Engineer: The target is a RiboL-PSP-HEPN domain-containing protein from Actinomycetes: MAIAHPQTRQFESFVRNLSYARKMVRAGQALEVLSPKGIDTADFYRAAWVQSIAALEHWVQEEVLRRVAEEAAKDDPDMPRKLRDYPLPLHCVEQVQRGDTTTAEVVAERVRQDIARQTLQNPDAIAKVMALVTDVKVWREGAKWVNRWNQYRTSYDEKRLRGQYVLLLRRRNQIAHDADLIDGDLKQRRPIGEPDVTDALNWIERIALALAYALEGDASKPPAHPIPAPALTENSEAQVEINQASTE

The starting binder is a nanobody: QVQLQESGGGLVQPGGSLRLSCAASGFTFSRYHMSWVRQAPEKGLEWVSTISSDGFIMYYKDSVKGRFTVSRDNAKNTLYLQMNSLKPEDAAQYYCARLKGGEDYDDLSQIDLRGQGTQVTVSS

Folding the sequences together gives this model.
């Protein structure tokens, strides 16, 4: 299933960063064939998993900062409540009053500093950061987009989509913080295979898209930016070869 | 030859238990996510459970959560479903299914290989 990507520098950077993780998976696959002595080729899959989540977290931060700057520049009272109520130290207000800077620049820099101190270690942390730039419940609206892309064969809700991200984070934390050791076993690491890491990377991309589409508004409306309809997942042409007859 | 072969079905009373097995052959079992799906008479195919290729993540239909346990043994190329506290509504033909992708663990369109099934009958 192909879903049109947002045409922003921030999302293009995410796609590029995710592509590095996908290349690491391909490298692990190639090395598995060679069965190299003394190398756990699954470490390529572990690295790709960690990097994919880092790519998502970075995109969330950069996308929020882009939108904060845009909203602050509008001189418009309709900005989301959490951004409108964002606290500024008095010296920042004084700088704006003197003409040394603009409100947009001060707000964007303050938000950047605050976000740089945060880790996006759970779905609530992502939702909190995005609340600066939307009143939409991004996980709830993102779940609606996932179902739409699946032609309503699935019934994701907010809890299910958030839960999927929690599963991805838990595996990342096992890799990054627990040396990936099986509970109660000081020598044996948890197995990881190419299908599992590919699944994770596809899910990270899907979550990024779901959040991006949620930021554009209600999932029952067309996105504000031109986003092509999803490509069909089936092809009646046999030459491309994939098994075109799905078994259900 | 690529195939899946289920076994372990039978007749049980409500509250009883069964353990289904699925033997995989002809492909690299450990590279695929696997599901159990079921079909009752006059009903469509229904997703029951999915397990990741490494066996680390398990998903269950809400109505079976806590009663059914999916597992796999990649060294034996075998998928299992332990069914406890069986109810009349669990009676169905149960199929072992291989998934071509794992993102949507309950999406039946992901199935690219299915066995012939094993019958589970629950009678009061």
């Amino acid at each position: 299933m192909a879903i049109a990507h947002p045409q922003t520098r921030q999302f293009e950077s995410f796609v590029r960063n995710l592509s590095y993780a996908r290349k690491m998976v391909r490298a692990g696959q190639a090395l598995e064939v060679l069965s190299p002595k003394g190398i756990d080729t699954a470490d390529f899959y572990r690295a790709a998993w960690v990097q994919s989540i880092a790519a998502l977290e970075h995109w969330v931060q950069e996308e929020v900062l882009r939108r904060v700057a845009e909203e602050a520049a509008k001189d418009d009272p309709d900005m989301p409540r959490k951004l409108r109520d964002y606290p500024l130290p008095l010296h920042c207000v004084e700088q704006v009053q003197r003409g040394d800077t603009t409100t947009a620049e001060v707000v964007a820099e303050r938000v950047r500093q605050d976000i740089a101190r945060q880790t996006l270690q759970n779905p609530d942390a992502i939702a909190k950061v995005m609340a600066l730039v939307t009143d939409v419940k991004v996980w709830r609206e993102g779940a609606k987009w996932v179902n739409r892309w699946n032609q309503y064969r699935t019934s994701y809700d907010e809890k299910r989509l958030r839960g999927q991200y929690v599963l991805l984070l838990r595996r990342r934390n096992q890799i990054a913080h627990d040396a990936d050791l099986i509970d109660g076993d000081l020598k044996q690491r948890r197995p990881i295979g190419e299908p599992d890491v590919t699944d994770a990377l596809n899910w990270i991309e899907r979550i990024a898209l779901a959040l991006a589409y949620a930021l554009e508004g209600d999932a029952s409306k067309p996105p504000a930016h031109p986003i092509p309809a999803p490509a069909l997942t089936e092809n009646s042409e046999a030459q491309v070869e994939i098994n075109q007859a799905s078994t259900e | 030859q690529v195939q899946l072969q289920e076994s372990g079905g039978g007749l049980v009373q409500p509250g009883g238990s069964l353990r289904l097995s699925c033997a995989a052959s002809g492909f690299t079992f450990s590279r695929y996510h696997m599901s159990w799906v079921r079909q009752a008479p006059e009903k469509g195919l229904e997703w029951v459970s999915t397990i990741s290729s490494d066996g680390f993540i398990m998903y269950y239909k809400d109505s079976v959560k806590g009663r059914f346990t999916v597992s796999r043994d990649n060294a034996k190329n075998t998928l299992y479903l332990q069914m406890n506290s069986l109810k009349p509504e669990d009676a169905a033909q149960y199929y072992c299914a291989r998934l071509k992708g794992g993102e949507d663990y309950d999406d039946l369109s992901q199935i690219d290989l299915r066995g012939q099934g094993t019958q589970v009958t629950v009678s009061s």

How does it sit?

Analyst: All structures and outcomes here are computed predictions about the interface, not measurements. With each chain numbered sequentially, the binder's CDR1 residue His33 rests against target Asp196 and Asp199. In CDR2, Ser53 and Asp54 hydrogen-bond to target Asp196, while Phe56 meets target Arg190 and Tyr59 meets target Leu167. In CDR3, Glu103 lies against target Asn202 and Trp203, and Asp104, Asp106 and Asp107 form salt bridges with target Arg206, Arg160 and Arg153, respectively.

Engineer: Is the binder mutant with Ser52→Thr and Glu103→Pro worth pursuing?

Analyst: Yes, it is predicted to bind better, and both swaps carry forward. Position 52 only grazes target Asp196 either way. Pro103 gives up several of glutamate's hydrogen bonds but stays against target Trp203, and no longer puts a negative charge beside target Asp199. That relief may help, though the pose shifts and neither swap is isolated.

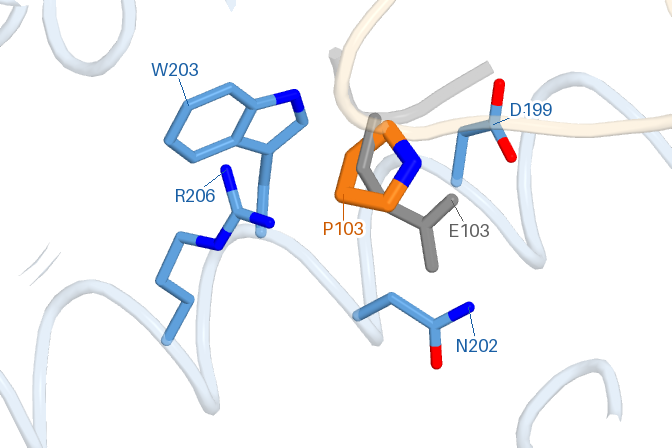
Glu103→Pro, with the old side chain gray, the new one orange, and target Asp199, Asn202, Trp203 and Arg206 blue. Throughout, dashed lines are the polar contacts of just the one model drawn; some don't hold up in repeat predictions, and the text doesn't count them.

Engineer: Does Pro103→Met hurt binding?

Analyst: No, it is predicted to help, making this the best design so far. Proline's backbone hydrogen bond to target Trp203 goes, but methionine lies across target Asn202, Trp203 and Arg206. A long, flexible, uncharged side chain probably covers this patch more fully.

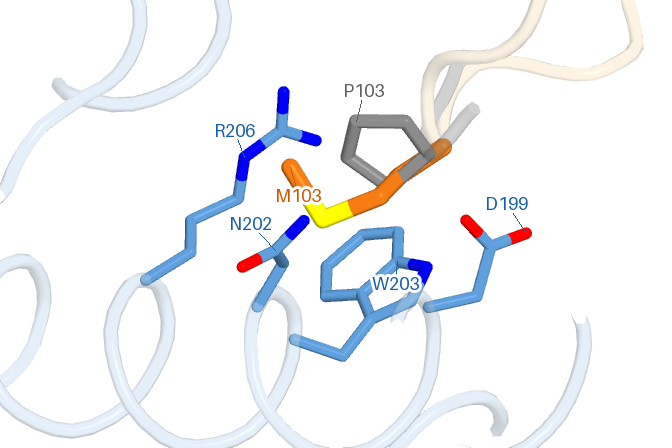
Pro103→Met beside target Asn202, Trp203 and Arg206.

Engineer: Would you expect Tyr105→Thr to help engage the target?

Analyst: No, I would expect it to hinder engagement, so Tyr105 stays. Tyrosine hydrogen-bonds to target Asp199, whereas threonine bonds to target Arg160 in a shifted pose. The shorter side chain may lack the reach this position needs.

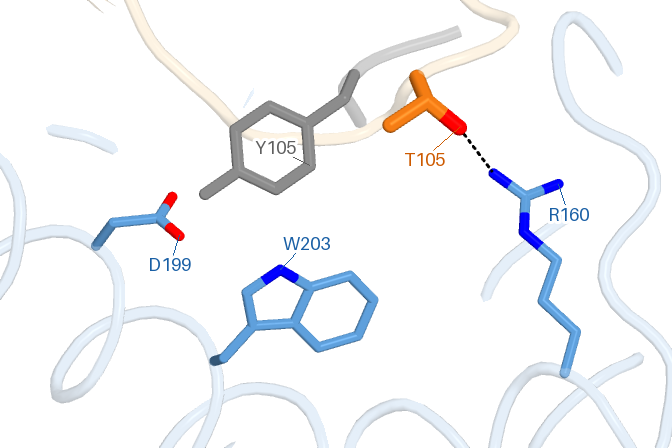
Tyr105→Thr with target Arg160, Asp199 and Trp203.

Engineer: Is the mutant with His33→Arg and Ser109→Met a stronger binder?

Analyst: No, it is modelled as weaker, and neither swap is kept. His33 touches target Pro195 and hydrogen-bonds to Asp199; arginine makes a salt bridge to that aspartate but leaves the proline. Met109 settles against target Arg153, which serine only brushes. These contacts look reasonable and do not explain the decline.

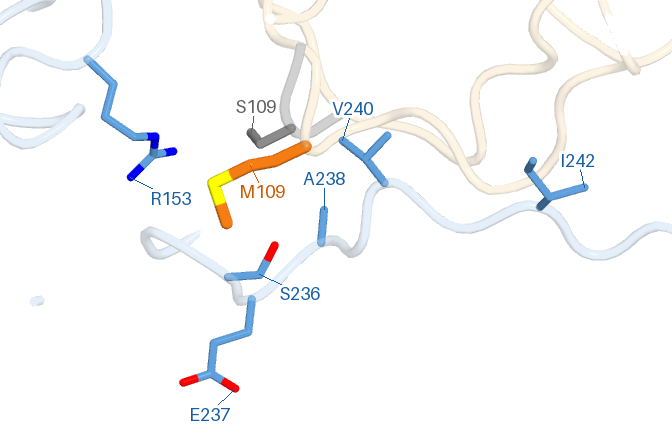
Ser109→Met near target Arg153, Val240 and Ile242.

Engineer: Is His33→Leu with Lys100→Trp worth pursuing?

Analyst: No, predicted binding is far worse, so both are dropped. Leucine cannot reproduce histidine's side-chain hydrogen bond to target Asp199, and tryptophan adds bulk where lysine touches target Ala238. Either could matter, but the mutant cannot be placed reliably, so its contacts are unknown.

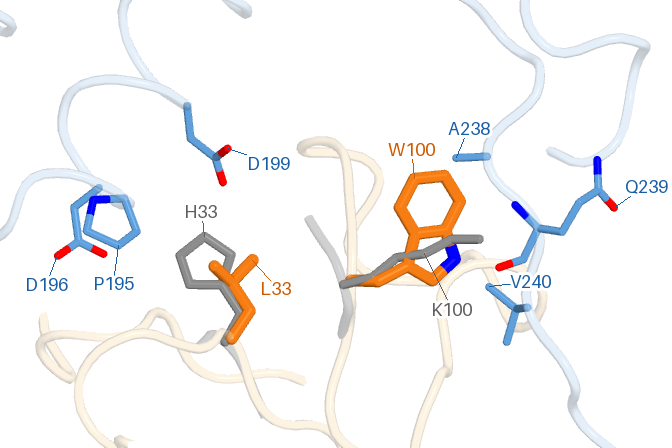
Lys100→Trp and His33→Leu laid onto the earlier pose, near target Pro195, Asp199 and Ala238.

Engineer: Do Tyr59→Ala and Met103→Tyr hurt binding?

Analyst: Yes, the prediction is that they hurt, and the best design so far stands. Tyr103 still covers methionine's patch and adds target Asp199. Ala59 loses tyrosine's hydrogen bond to target Gln164 and its contact with Leu167, meeting target Val240 as the binder shifts. That loss is a plausible cause, but the swaps cannot be separated.

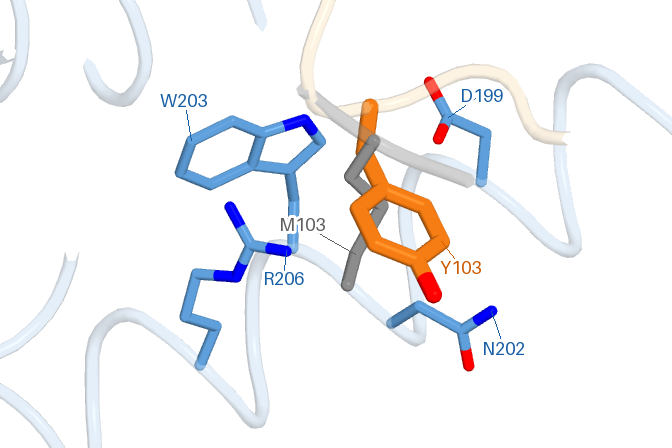
Met103→Tyr with the old binder laid onto the new pose, beside target Asp199, Asn202, Trp203 and Arg206.

Engineer: Would you expect Phe56→Gln to help engagement?

Analyst: Yes, it is predicted to help greatly, and this becomes the best design so far. Phenylalanine lies against target Arg190 and Pro191; glutamine keeps only the proline. The pose adjusts, bringing binder Asp54 against target Pro191 and Ile192, and binder Ile57 against target Trp49. A slimmer, polar side chain may let CDR2 settle better along this target loop.

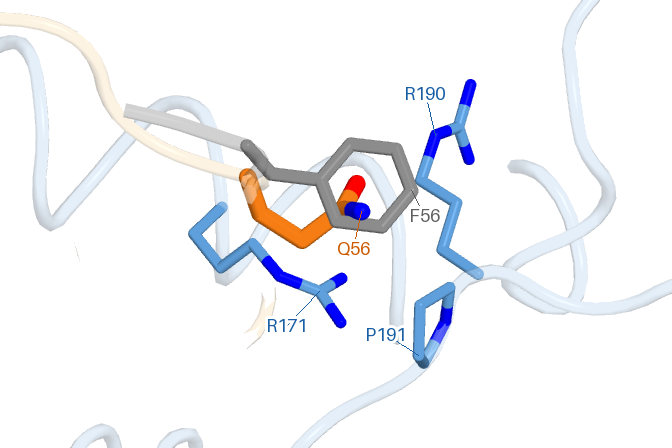
Phe56→Gln beside target Arg171, Arg190 and Pro191.

Engineer: Is the mutant with Gln56→Phe and Met103→Glu a stronger binder?

Analyst: No, it is computed to be far weaker and is set aside. No trustworthy pose emerges. The swaps restore the bulky ring near target Pro191 and the acid near target Asp199, so the decline fits the earlier results at these positions.

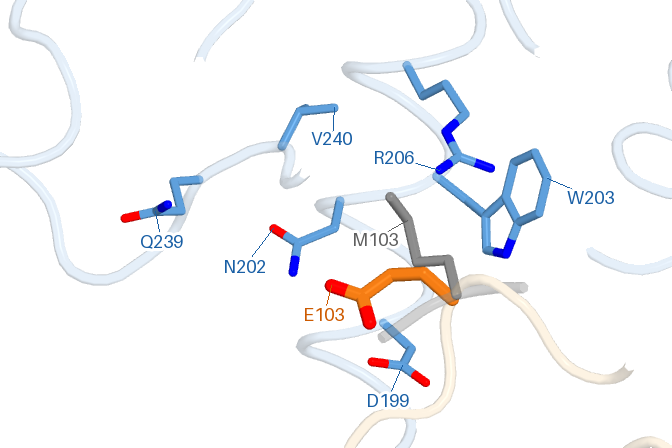
Met103→Glu laid onto the earlier pose, with target Asp199, Asn202, Trp203 and Arg206.

Engineer: Is Gln56→Phe with Met103→Phe worth pursuing?

Analyst: No, it is predicted to bind far worse, so Gln56 and Met103 remain. Position 56 trades target Pro191 for Arg190, and Phe103 touches target Trp203 and Arg206 but misses Asn202. Undoing the favorable glutamine could account for much of this, leaving phenylalanine at 103 hard to judge.

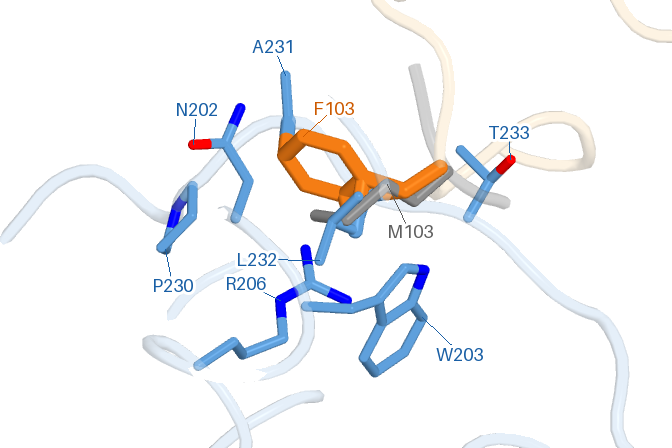
Met103→Phe near target Asn202, Trp203 and Arg206.

Engineer: Do Met103→Leu and Asp104→Thr hurt binding?

Analyst: Yes, modelled binding suffers badly, and neither is kept. Asp104 hydrogen-bonds to target Asn150 and Tyr156 and pairs with Arg206, a salt bridge that neutral threonine cannot make. Branched leucine might also fit target Trp203 differently. Without a dependable pose, both explanations remain guesses.

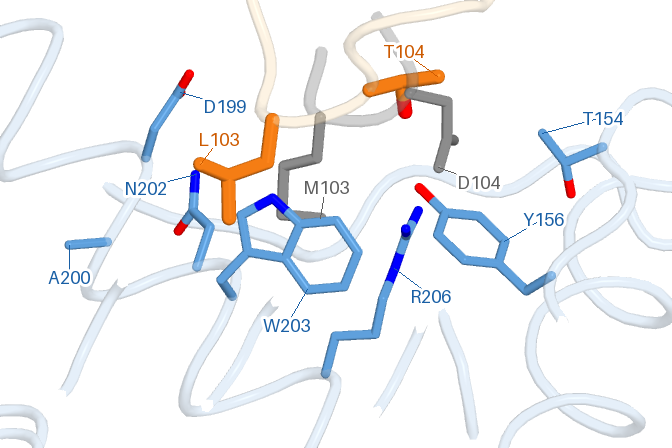
Met103→Leu and Asp104→Thr laid onto the earlier pose, with target Tyr156, Trp203 and Arg206.

Engineer: Would you expect Asp54→Ser with Tyr59→Arg to help engagement?

Analyst: No, the pair is expected to hinder it and is dropped. Ser54 still hydrogen-bonds to target Asp196 but loses Ile192. Arg59 keeps contact with target Gln164 and Leu167 while bringing a positive charge close to target Arg160. Lost packing, new repulsion or both may be responsible.

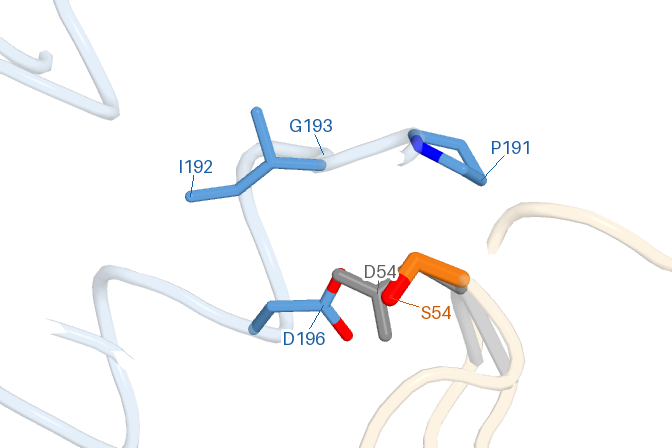
Asp54→Ser beside target Pro191, Ile192 and Asp196.

Engineer: Is the mutant with Gly102→Asp and Asp106→Leu a stronger binder?

Analyst: No, it is predicted to bind about as well, so the best design so far is unchanged. Asp102 gains a hydrogen bond to target Asn202 but sits near the like-charged Asp199, which glycine only skims. Leu106 exchanges the salt bridge to target Arg160 for contact with Thr154 and Tyr156. The pose shifts and binder Met103 leaves its patch, so gains and losses may cancel.

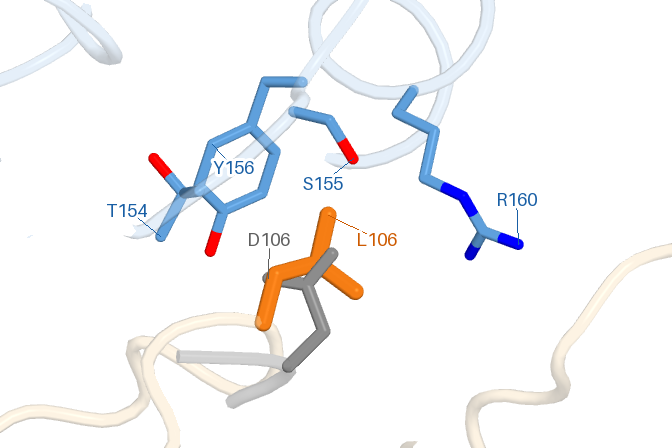
Asp106→Leu with the old binder laid onto the new pose, near target Thr154, Tyr156 and Arg160.

Engineer: Is the Ile57→Leu mutant worth pursuing?

Analyst: Not for binding, which is essentially unchanged in the prediction, so Ile57 stays. Leucine keeps target Leu167 and loses Trp49, while binder Asp54 gains a hydrogen bond to the backbone of target Gly193. Either hydrophobic side chain seems acceptable.

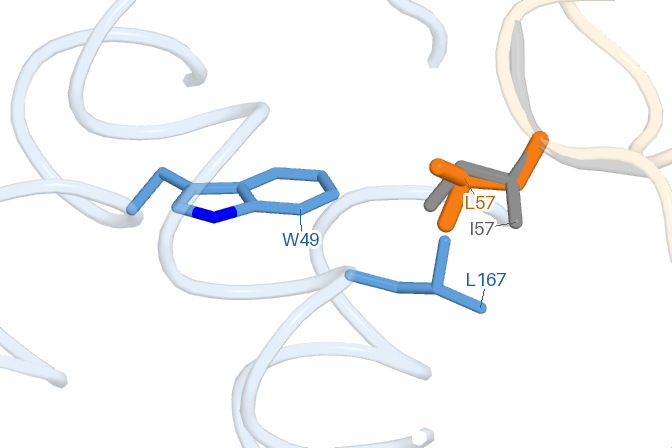
Ile57→Leu with target Trp49 and Leu167.

Engineer: Does Asp54→Asn hurt binding?

Analyst: Yes, predicted binding falls sharply, and Asp54 stays. Asparagine removes a like charge beside target Asp196 and still hydrogen-bonds to it, yet loses the packing against target Pro191 and Ile192. As the pose shifts, binder Ser53 loses its backbone hydrogen bond to target Asp196, and binder Ile57 leaves target Trp49 and Leu167. Aspartate seems to help seat CDR2, although the contacts do not reveal why its charge is favored.

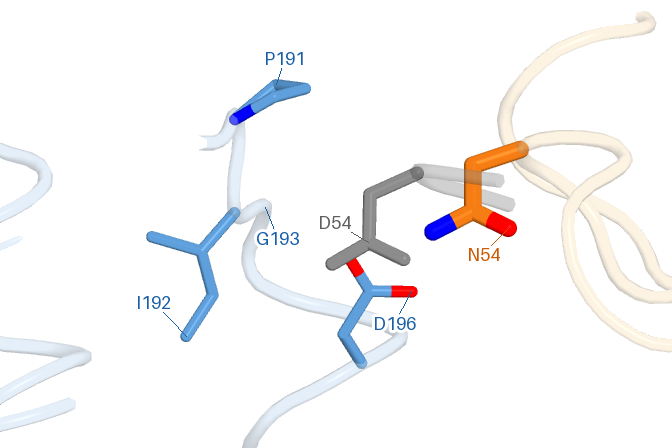
Asp54→Asn beside target Pro191, Ile192, Gly193 and Asp196.

Engineer: Which design comes out best overall?

Analyst: The one carrying Ser52→Thr, Phe56→Gln and Glu103→Met, which has a confidently modelled interface and is predicted to bind far better than the start: QVQLQESGGGLVQPGGSLRLSCAASGFTFSRYHMSWVRQAPEKGLEWVSTITSDGQIMYYKDSVKGRFTVSRDNAKNTLYLQMNSLKPEDAAQYYCARLKGGMDYDDLSQIDLRGQGTQVTVSS

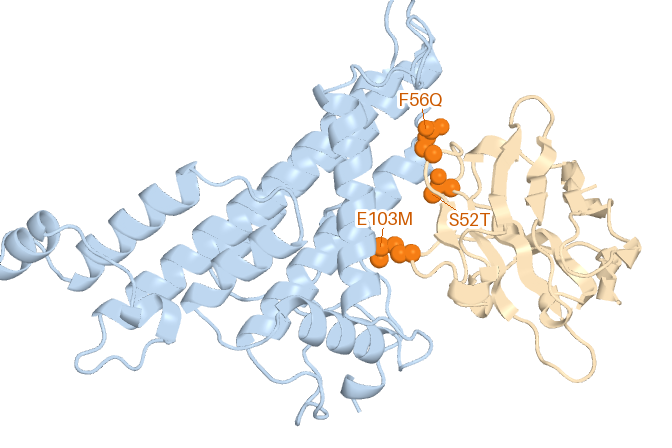
The final complex, with the target pale blue, the binder pale orange, and side chains that differ from the start as orange spheres.

Engineer: What does this target want from a binder?

Analyst: In CDR3, the predictions favor flexible, uncharged methionine at 103, across target Asn202, Trp203 and Arg206, and tyrosine at 105, reaching target Asp199. In CDR2, they favor glutamine over phenylalanine at 56, aspartate at 54 against target Pro191 and Ile192, and isoleucine or leucine at 57 against target Leu167. They also support keeping the hydrogen-bonding binder residues His33, Tyr59 and Asp104, although that evidence comes only from paired swaps. Thr52 has no demonstrated benefit of its own.

They argue against shortening Tyr105 to threonine, restoring the ring at 56 and, less directly, putting an acid at 103. They also disfavor neutralizing binder Asp54 merely because it sits near another acid: removing an apparent repulsion can cost more when the surrounding loop loses its fit.